# Swapping residues in an antibody against an HPr protein

The target was an HPr family phosphocarrier protein from Paenibacillus.

Target sequence: MRVHEFIIQGDLDREDMIRICTDASRFAARITLQYRDENGERIVDVKSLLGMMLIAIPAGTSARLITVGMDDLEALEYLLPEFEGHAEMYV

Starting antibody Fv, with heavy (HC) and light (LC) chains each numbered sequentially: VH: EVQLVESGGGLVQPGGSLRLSCAASGFSIRKGRMHWVRQAPGKGLEWVASIYAKRGYTSYADSVKGRFTISADTSKNTAYLQMNSLRAEDTAVYYCARMNFLGLFPVLDYWGQGTLVTVSS VL: DIQMTQSPSSLSASVGDRVTITCRASQSIYSFVAWYQQKPGKAPKLLIYSTTSLHSGVPSRFSGSRSGTDFTLTISSLQPEDFATYYCQQTNILKLEFVTFGQGTKVEIK

Folding the sequences together gives this model.
Amino acid sequence: MRVHEFIIQGDLDREDMIRICTDASRFAARITLQYRDENGERIVDVKSLLGMMLIAIPAGTSARLITVGMDDLEALEYLLPEFEGHAEMYV
Amino acid sequence: EVQLVESGGGLVQPGGSLRLSCAASGFSIRKGRMHWVRQAPGKGLEWVASIYAKRGYTSYADSVKGRFTISADTSKNTAYLQMNSLRAEDTAVYYCARMNFLGLFPVLDYWGQGTLVTVSS
Amino acid sequence: DIQMTQSPSSLSASVGDRVTITCRASQSIYSFVAWYQQKPGKAPKLLIYSTTSLHSGVPSRFSGSRSGTDFTLTISSLQPEDFATYYCQQTNILKLEFVTFGQGTKVEIK
């Protein structure tokens, strides 16, 4: 299981969410995004196209990306830059 | 009010070059994907190219690959189409259009007036 | 790979007629059909999105429907301003970078 906390960088527009969902579907791991809104904690299946398209997350929101499975590290490393915008993940 | 204004069309010889501009107002071109669509005289609509300006993701129709380059300058809120090695069959009115989502549905909801490109000796 | 076949290529009609235009497209749960109207010398205008939904300001005489892979635009009572060329367009929401247009249907005054 991998867990990474981060800040949503800038806008995540509909094309970004569709791309993230499509890329997430390449991995066997279970992939979830947790964040907090005015109604409390939200948990979204990153492989759910409708789930990803229906959410609106303001820039600056604290979020948690969770990956569970045999390729969970690879999934985390691939997807995290897409959530964080254009910045390469610093190693 | 959303507006798209194409410019840069004109008469050019085969093998020549032109750069088209699509100036956008009333929205940010970072928010979606911009498309170029052309229409030869008396013919139907032909998709040419698109760009997701936020990420720089581009795509091209086979008929223009290697000759045309779509780009965007988000600071000027303007998309561009650089057309090189022009051929007579590139003669058309060139429209820019915004792809946006109405609810969950992608559409080309706003189009410019078009700019005419004529490739002739 | 999306193929769009639009029919008829042209039709002649009178004011008040019911007009039907058909577009055959690849079917996918992530694919949608939009309809556009284009008058001579003008840019296309969006009429219908998501196969059946009217765009803002579009008169209720326009309607869209689907049967399997066949998508239909209907004008229930043709008006003088409806003489134009109509295009269907399909996008795959998993491949937003591409669009495909039908060949067009010219609606002419009889």
């Amino acid at each position: 299981m991998r867990v990474h906390e981060f800040i949503i960088q800038g806008d995540l527009d509909r094309e970004d969410m569709i791309r993230i969902c499509t890329d997430a579907s390449r991995f066997a791991a279970r992939i979830t995004l947790q964040y907090r809104d005015e109604n409390g904690e939200r948990i979204v299946d990153v492989k759910s196209l409708l789930g990803m398209m229906l959410i609106a997350i303001p820039a600056g929101t604290s979020a948690r990306l969770i990956t569970v499975g045999m390729d969970d590290l690879e999934a985390l490393e691939y997807l995290l830059p897409e959530f964080e915008g254009h910045a390469e993940m610093y190693v | 009010e959303v507006q798209l204004v194409e410019s840069g069309g004109g008469l050019v010889q085969p093998g020549g070059s032109l750069r088209l501009s699509c100036a956008a107002s009333g929205f940010s071109i970072r928010k979606g994907r911009m498309h170029w669509v052309r229409q030869a005289p008396g013919k139907g609509l032909e998709w040419v190219a698109s760009i997701y300006a936020k990420r720089g993701y581009t795509s091209y129709a086979d008929s223009v690959k290697g000759r045309f380059t779509i780009s965007a300058d988000t600071s000027k809120n303007t998309a561009y189409l650089q057309m090189n090695s022009l051929r007579a069959e590139d003669t058309a009115v060139y429209y820019c259009a915004r792809m946006n989502f109405l609810g969950l549905f992608p559409v080309l909801d706003y189009w410019g007036q078009g700019t005419l490109v004529t490739v002739s000796s | 790979d999306i193929q769009m076949t639009q029919s008829p290529s042209s039709l002649s009609a009178s004011v008040g007629d019911r007009v039907t235009i058909t577009c055959r497209a690849s079917q996918s749960i992530y694919s949608f059909v939009a309809w556009y109207q284009q008058k001579p010398g003008k840019a296309p205008k969006l009429l219908i999105y998501s196969t059946t939904s009217l765009h803002s300001g579009v008169p209720s005489r326009f309607s869209g429907s689907r049967s399997g892979t066949d998508f239909t635009l209907t004008i229930s009572s043709l008006q003088p301003e409806d003489f134009a060329t109509y295009y269907c367009q399909q996008t795959n929401i998993l491949k937003l970078e591409f669009v495909t247009f039908g060949q067009g249907t010219k609606v002419e005054i009889k």

Every structure and outcome here reflects a computed view of the interface, not a laboratory measurement.

## Candidate 1

The starting design, the first parent, received three HC swaps: lysine 54 to threonine, phenylalanine 101 to aspartate and leucine 104 to glutamate. On the target, the lysine had salt-bridged Asp13 and Asp16 and hydrogen-bonded to Asp11's backbone, the phenylalanine had touched Arg14 and Ile18, and the leucine Met53.

Together they greatly weakened predicted binding and were dropped. No reliable binding geometry emerged. Replacing a positive charge and two nonpolar contacts probably removed too much support.

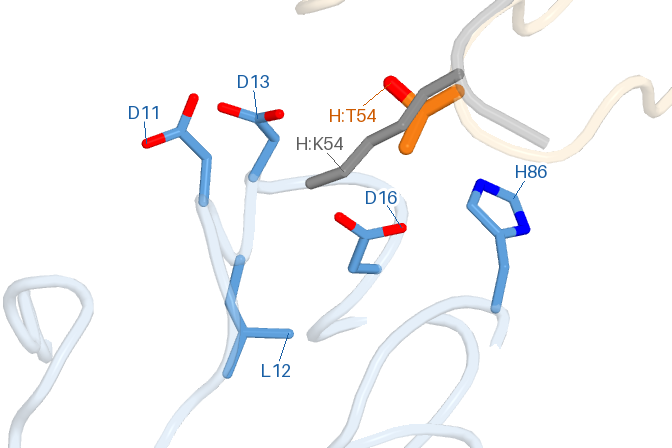
HC lysine 54 (gray) to threonine (orange), overlaid on the parent's pose, with target Asp11, Asp13 and Asp16 (blue). In every panel, a dashed line is a polar contact in that particular model; the text goes by what most predictions agree on, which may be fewer bonds.

## Candidate 2

The swap was HC arginine 33 to tyrosine. The arginine had salt-bridged target Glu15.

The variant showed a large loss of predicted affinity, so the parent stayed. It could not be placed confidently, suggesting that the charge pair mattered in this parent.

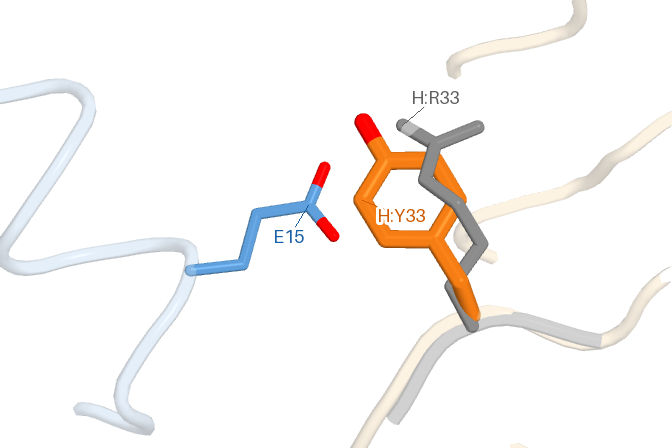
HC arginine 33 to tyrosine, overlaid on the parent's pose near target Glu15.

## Candidate 3

HC phenylalanine 101 to tryptophan enlarged a ring in the third HC binding loop that had rested against target Arg14 and Ile18.

The swap appeared beneficial to modelled binding, and this candidate became the parent. Tryptophan kept both contacts and added target Met53, although LC Ile93 left target Leu49. The broader ring probably covered this largely nonpolar patch better.

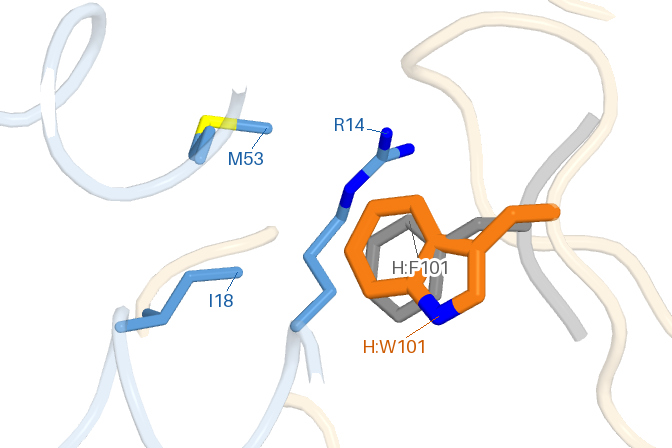
HC phenylalanine 101 to tryptophan, with target Arg14, Ile18 and Met53.

## Candidate 4

This candidate combined HC alanine 53 to isoleucine, HC arginine 55 to serine and HC leucine 104 to asparagine. The alanine had no steady target contact, the arginine had engaged target Asp16 and Gly85's backbone, and the leucine had touched target Met53.

The swaps sharply reduced predicted affinity and were discarded. No dependable pose resulted. Lost charge pairing, lost nonpolar contact or added bulk could each have contributed.

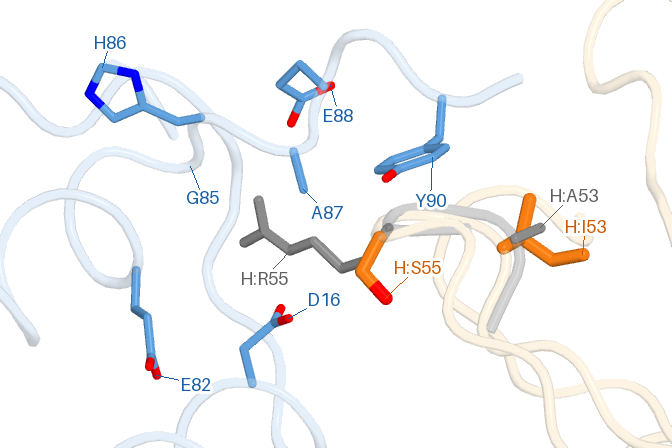
HC arginine 55 to serine and alanine 53 to isoleucine, overlaid on the parent's pose near target Asp16, Glu82 and Gly85.

## Candidate 5

The HC swaps were lysine 54 to arginine, glycine 103 to glutamate and leucine 104 to glutamate. On the target, the lysine had engaged Asp11, Asp13 and Asp16, the glycine's backbone Arg14, and the leucine Met53.

The antibody was expected to bind less tightly, and the parent stayed. HC Arg54 salt-bridged target Asp11 and Asp16, and HC Glu103 kept the backbone bond. HC Glu104 lay against target Leu54, and both it and HC Trp101 lost target Met53, a plausible source of the decline.

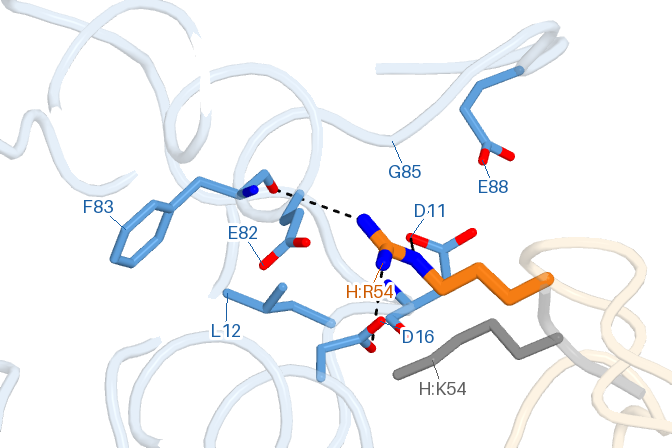
HC lysine 54 to arginine, with target Asp11, Leu12, Asp16 and Phe83.

## Candidate 6

HC arginine 30 to serine and HC arginine 33 to aspartate accompanied LC leucine 94 to phenylalanine. The first position had no steady partner, the second had paired with target Glu15, and the third had touched target Leu49.

Introducing them brought a steep decline in predicted binding, and none was kept. The pose was uncertain, but aspartate may have turned attraction to target Glu15 into repulsion.

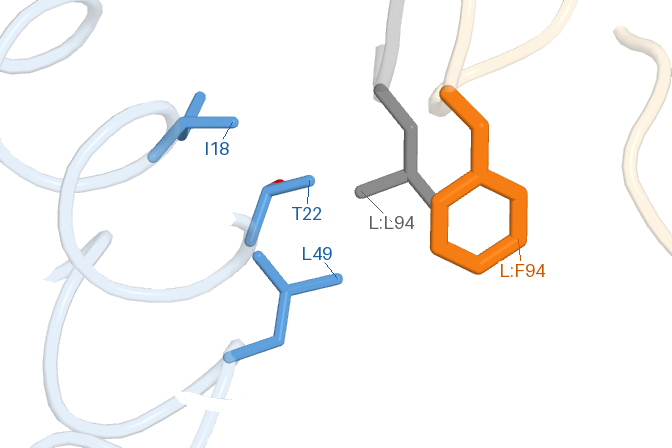
LC leucine 94 to phenylalanine, overlaid on the parent's pose near target Ile18, Thr22 and Leu49.

## Candidate 7

LC leucine 96 to serine changed a residue in the third LC loop that had leaned on target Glu15.

This greatly weakened predicted binding and was dropped. Serine only grazed Glu15, while HC Tyr52 gained a hydrogen bond to target Asp13. Glutamate has a nonpolar stem, which leucine probably covered better.

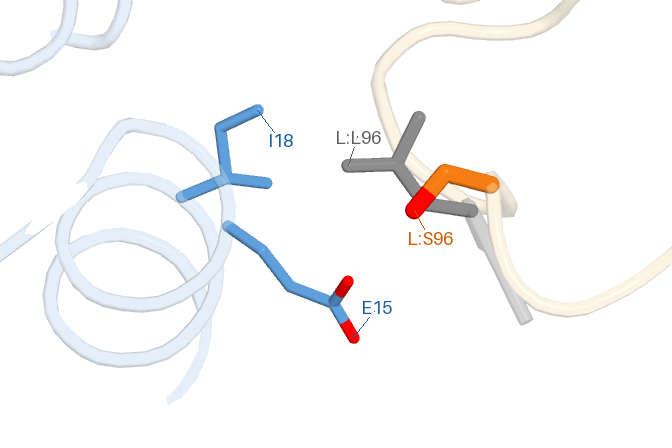
LC leucine 96 to serine, with target Glu15 and Ile18.

## Candidate 8

Three HC swaps came together: arginine 30 to serine, tyrosine 57 to arginine and tryptophan 101 to phenylalanine. HC Arg30 had no steady partner, the tyrosine had touched target Arg19, and the tryptophan target Arg14, Ile18 and Met53.

Predicted affinity was roughly at parity, so the parent stayed. HC Ser30 brushed target Asp13, HC Arg57 lay against target Arg19 despite their like charges, and HC Phe101 lost target Met53. These contacts did not explain the absence of a penalty.

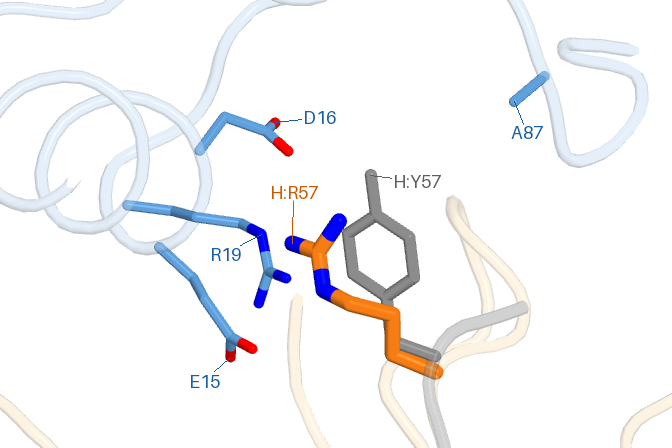
HC tyrosine 57 to arginine, with target Glu15, Asp16 and Arg19.

## Candidate 9

LC leucine 96 to alanine shortened the side chain that had touched target Glu15 while keeping it nonpolar.

The swap appeared highly detrimental to modelled binding and was discarded. Alanine made no steady contact, though HC Tyr52 again bonded to target Asp13. Since serine and alanine fared alike, lost reach probably mattered more than polarity.

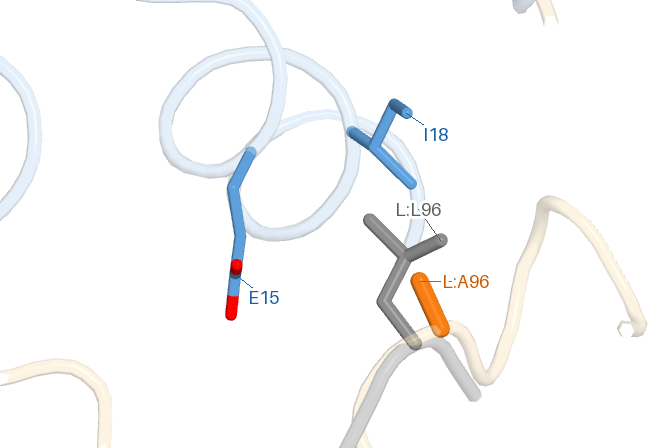
LC leucine 96 to alanine, with target Glu15 and Ile18.

## Candidate 10

The swaps were HC lysine 31 to serine, HC tryptophan 101 to phenylalanine and LC serine 53 to isoleucine. The lysine had salt-bridged target Asp11, the tryptophan had covered target Arg14, Ile18 and Met53, and the serine had no steady partner.

They reduced predicted affinity and were dropped. HC Ser31 only brushed target Asp13, HC Phe101 kept its predecessor's partners, and LC Ile53 found none. LC Ile93 replaced LC Leu94 against target Leu49, and HC Leu104 reached target Leu50. The lost salt bridge plausibly contributed.

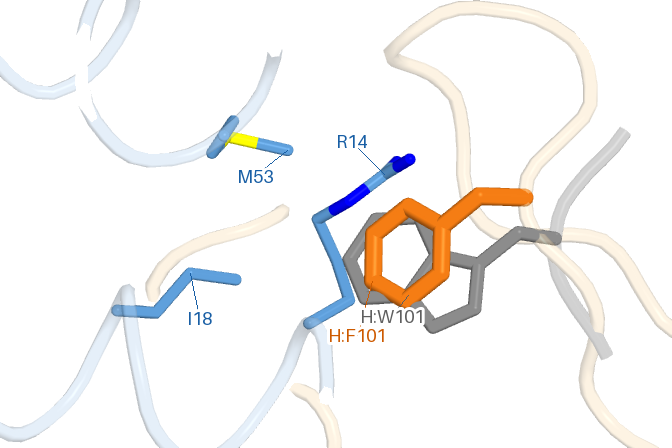
HC tryptophan 101 to phenylalanine, with target Arg14, Ile18 and Met53.

## Candidate 11

HC tryptophan 101 to phenylalanine came with LC isoleucine 93 to leucine and LC lysine 95 to arginine. The tryptophan and isoleucine had shared target Met53, while the lysine had no steady contact.

This antibody was expected to bind less tightly, so the parent stayed. Both Met53 contacts survived, and HC Lys31 gained a salt bridge to target Asp13. LC Leu93 took over target Leu49 from LC Leu94. That rearrangement or the smaller ring may have loosened the fit.

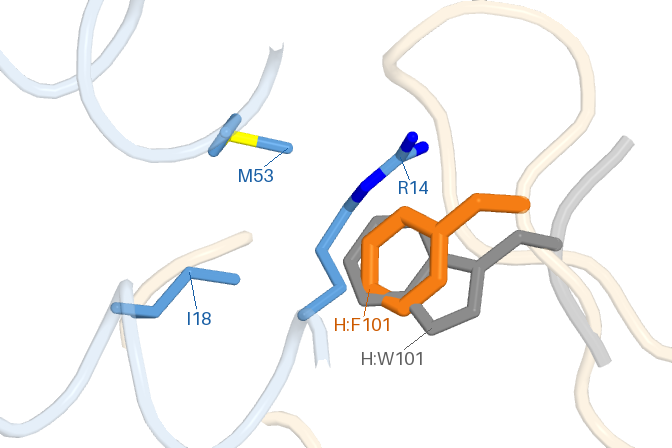
HC tryptophan 101 to phenylalanine, beside target Arg14, Ile18 and Met53.

## Candidate 12

HC arginine 33 to valine replaced the partner of target Glu15, which had also sat near the like-charged target Arg19.

The variant showed a large loss of predicted affinity and was discarded. No trustworthy pose emerged. Any relief from repulsion was apparently outweighed, perhaps because valine's short side chain cannot hydrogen-bond to either residue.

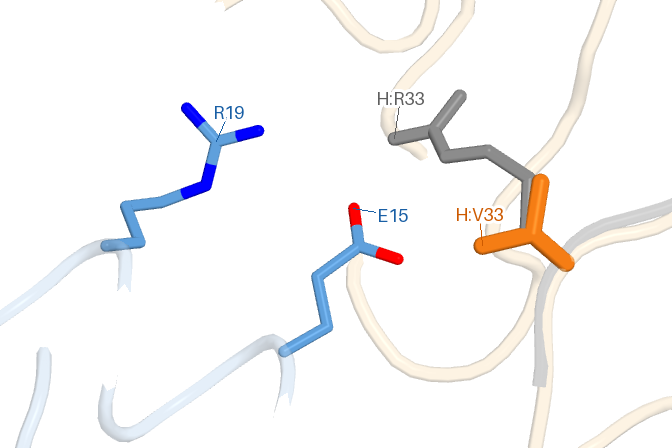
HC arginine 33 to valine, overlaid on the parent's pose near target Glu15 and Arg19.

## Candidate 13

This candidate joined HC lysine 31 to arginine, HC lysine 54 to leucine and LC tyrosine 30 to phenylalanine. Between them, the lysines had salt-bridged target Asp11, Asp13 and Asp16, and the tyrosine had touched target Leu49.

The combination weakened predicted binding and was dropped. HC Arg31 paired with target Asp11 and Asp13, and LC Phe30 kept its contact. HC Leu54 touched only target Glu88, making its lost bonds to the aspartates the likeliest cost.

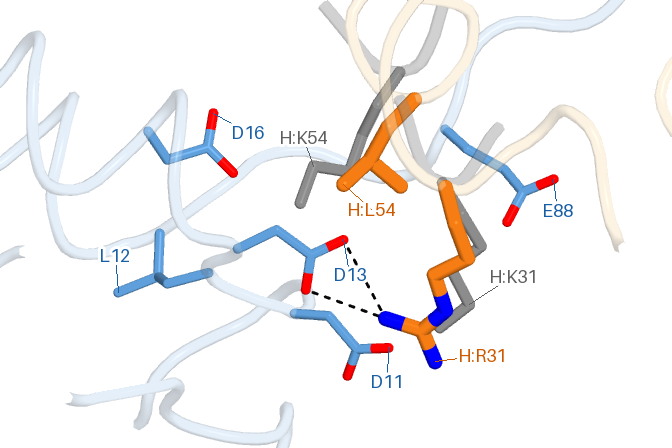
HC lysine 54 to leucine and lysine 31 to arginine, with target Asp11, Asp13, Asp16 and Glu88.

## Candidate 14

HC tyrosine 52 to tryptophan altered a second-loop ring that had rested on target Glu15 and Asp16, hydrogen-bonding to the latter.

The swap appeared detrimental to modelled binding, and the parent stayed. Tryptophan added contact with target Arg19 but lost the hydrogen bond, and HC Lys31 lost its bridge to target Asp11. Extra packing apparently could not replace those polar bonds.

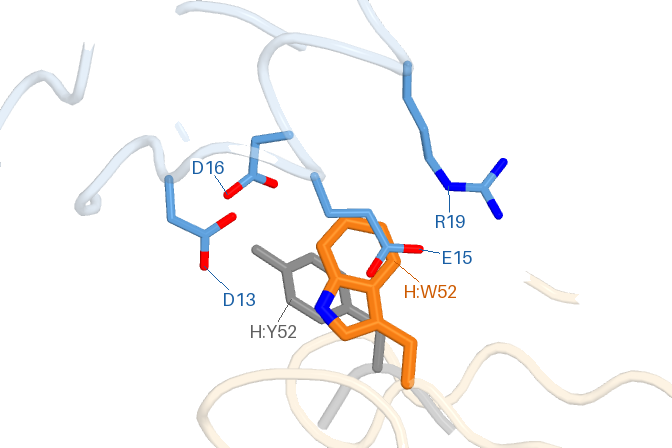
HC tyrosine 52 to tryptophan, with target Glu15, Asp16 and Arg19.

## Candidate 15

HC leucine 104 to serine changed a third-loop residue that had lain against target Met53.

It sharply reduced predicted affinity and was discarded. Serine only skimmed target Arg14, Met53 and Leu54, and HC Trp101 also lost Met53. The leucine probably held a small hydrophobic cluster together.

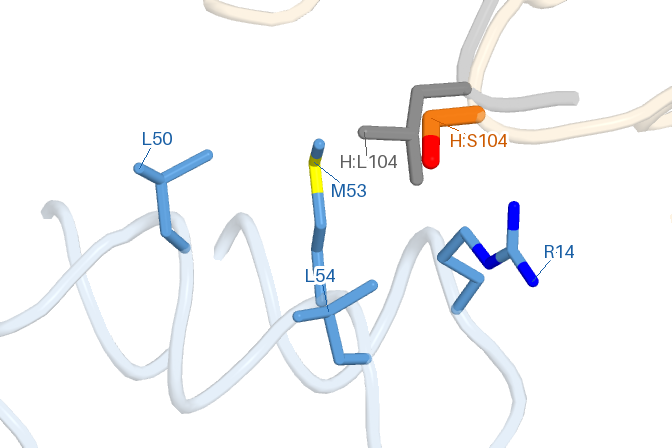
HC leucine 104 to serine, with target Arg14, Met53 and Leu54.

## Candidate 16

LC leucine 94 to asparagine put a similarly sized polar residue where leucine had touched target Leu49.

The antibody was expected to bind far less tightly, so the parent stayed. Asparagine made no steady contact, and LC Tyr30 also left Leu49. An amide was probably a poor partner for that oily surface.

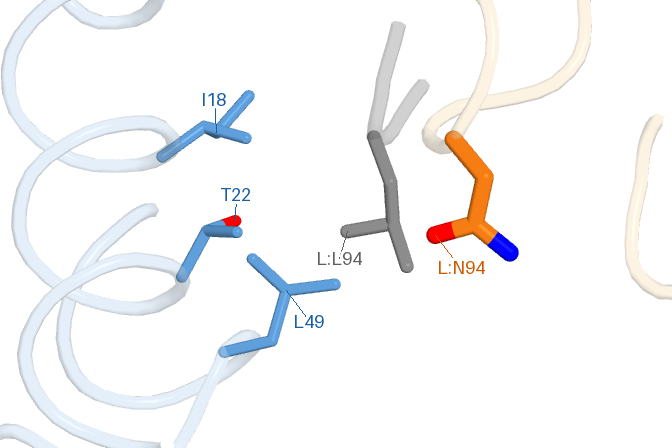
LC leucine 94 to asparagine, with target Ile18, Thr22 and Leu49.

## Candidate 17

The HC swaps were arginine 30 to lysine, arginine 33 to tyrosine and glycine 103 to tyrosine. HC Arg30 had no steady partner, HC Arg33 had paired with target Glu15 near target Arg19, and the glycine's backbone had bonded to target Arg14.

Introducing them improved predicted binding, and this candidate became the parent. HC Tyr33 rested on Glu15 and hydrogen-bonded to Arg19, HC Tyr103 kept the backbone bond, and HC Lys30 remained unengaged. HC Lys31 added a bridge to target Asp13, while HC Lys54 and Arg55 settled against target Asp16. Exchanging repulsion for a hydrogen bond may have helped. Yet HC Tyr33 alone had fared badly in candidate 2, so its effect apparently depended on the accompanying swaps or on HC Trp101.

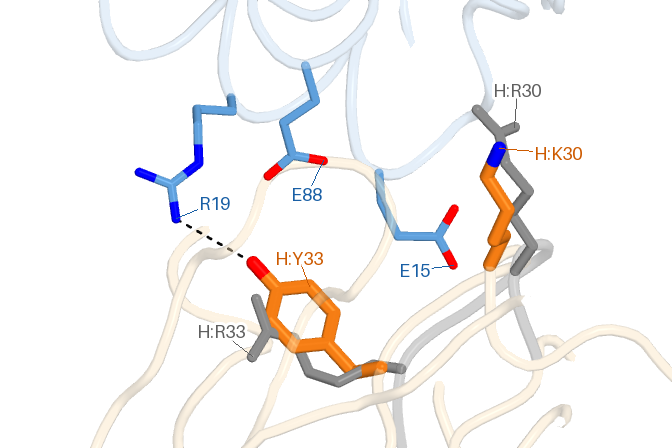
HC arginine 33 to tyrosine and arginine 30 to lysine, with target Glu15, Arg19 and Glu88.

## What the predictions favored

Candidate 17 was best overall, with a moderately confident predicted interface. It differed from the start by HC Lys30, Tyr33, Trp101 and Tyr103.

Final sequence: VH: EVQLVESGGGLVQPGGSLRLSCAASGFSIKKGYMHWVRQAPGKGLEWVASIYAKRGYTSYADSVKGRFTISADTSKNTAYLQMNSLRAEDTAVYYCARMNWLYLFPVLDYWGQGTLVTVSS VL: DIQMTQSPSSLSASVGDRVTITCRASQSIYSFVAWYQQKPGKAPKLLIYSTTSLHSGVPSRFSGSRSGTDFTLTISSLQPEDFATYYCQQTNILKLEFVTFGQGTKVEIK

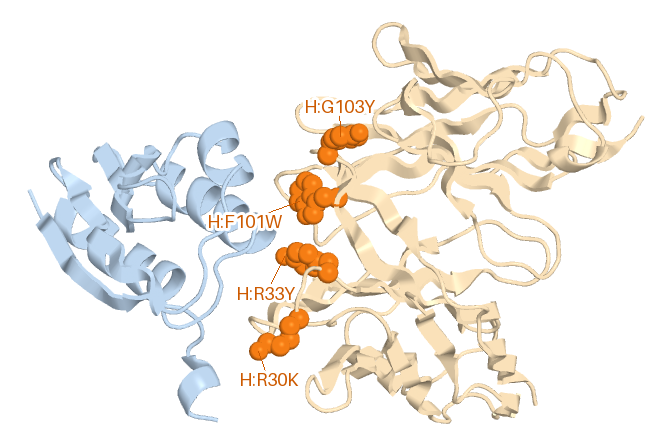
The final complex, with the target pale blue, the antibody pale orange and side chains changed from the start as orange spheres.

The predictions favored positive side chains at HC 31, 54 and 55, facing target Asp11, Asp13 and Asp16, although these positions were changed only in combinations. Beside them, they preferred a hydrogen-bonding tyrosine to tryptophan at HC 52. HC 33 suited a long side chain able to bond to target Glu15 or Arg19: arginine, or tyrosine in the final setting.

They also favored substantial nonpolar side chains: HC Trp101 over target Arg14, Ile18 and Met53, HC Leu104 on target Met53, LC Leu94 on target Leu49, and LC Leu96 against target Glu15. They argued against making those leucines small or polar, removing positive charge opposite the aspartates, and gaining bulk at the expense of existing polar bonds.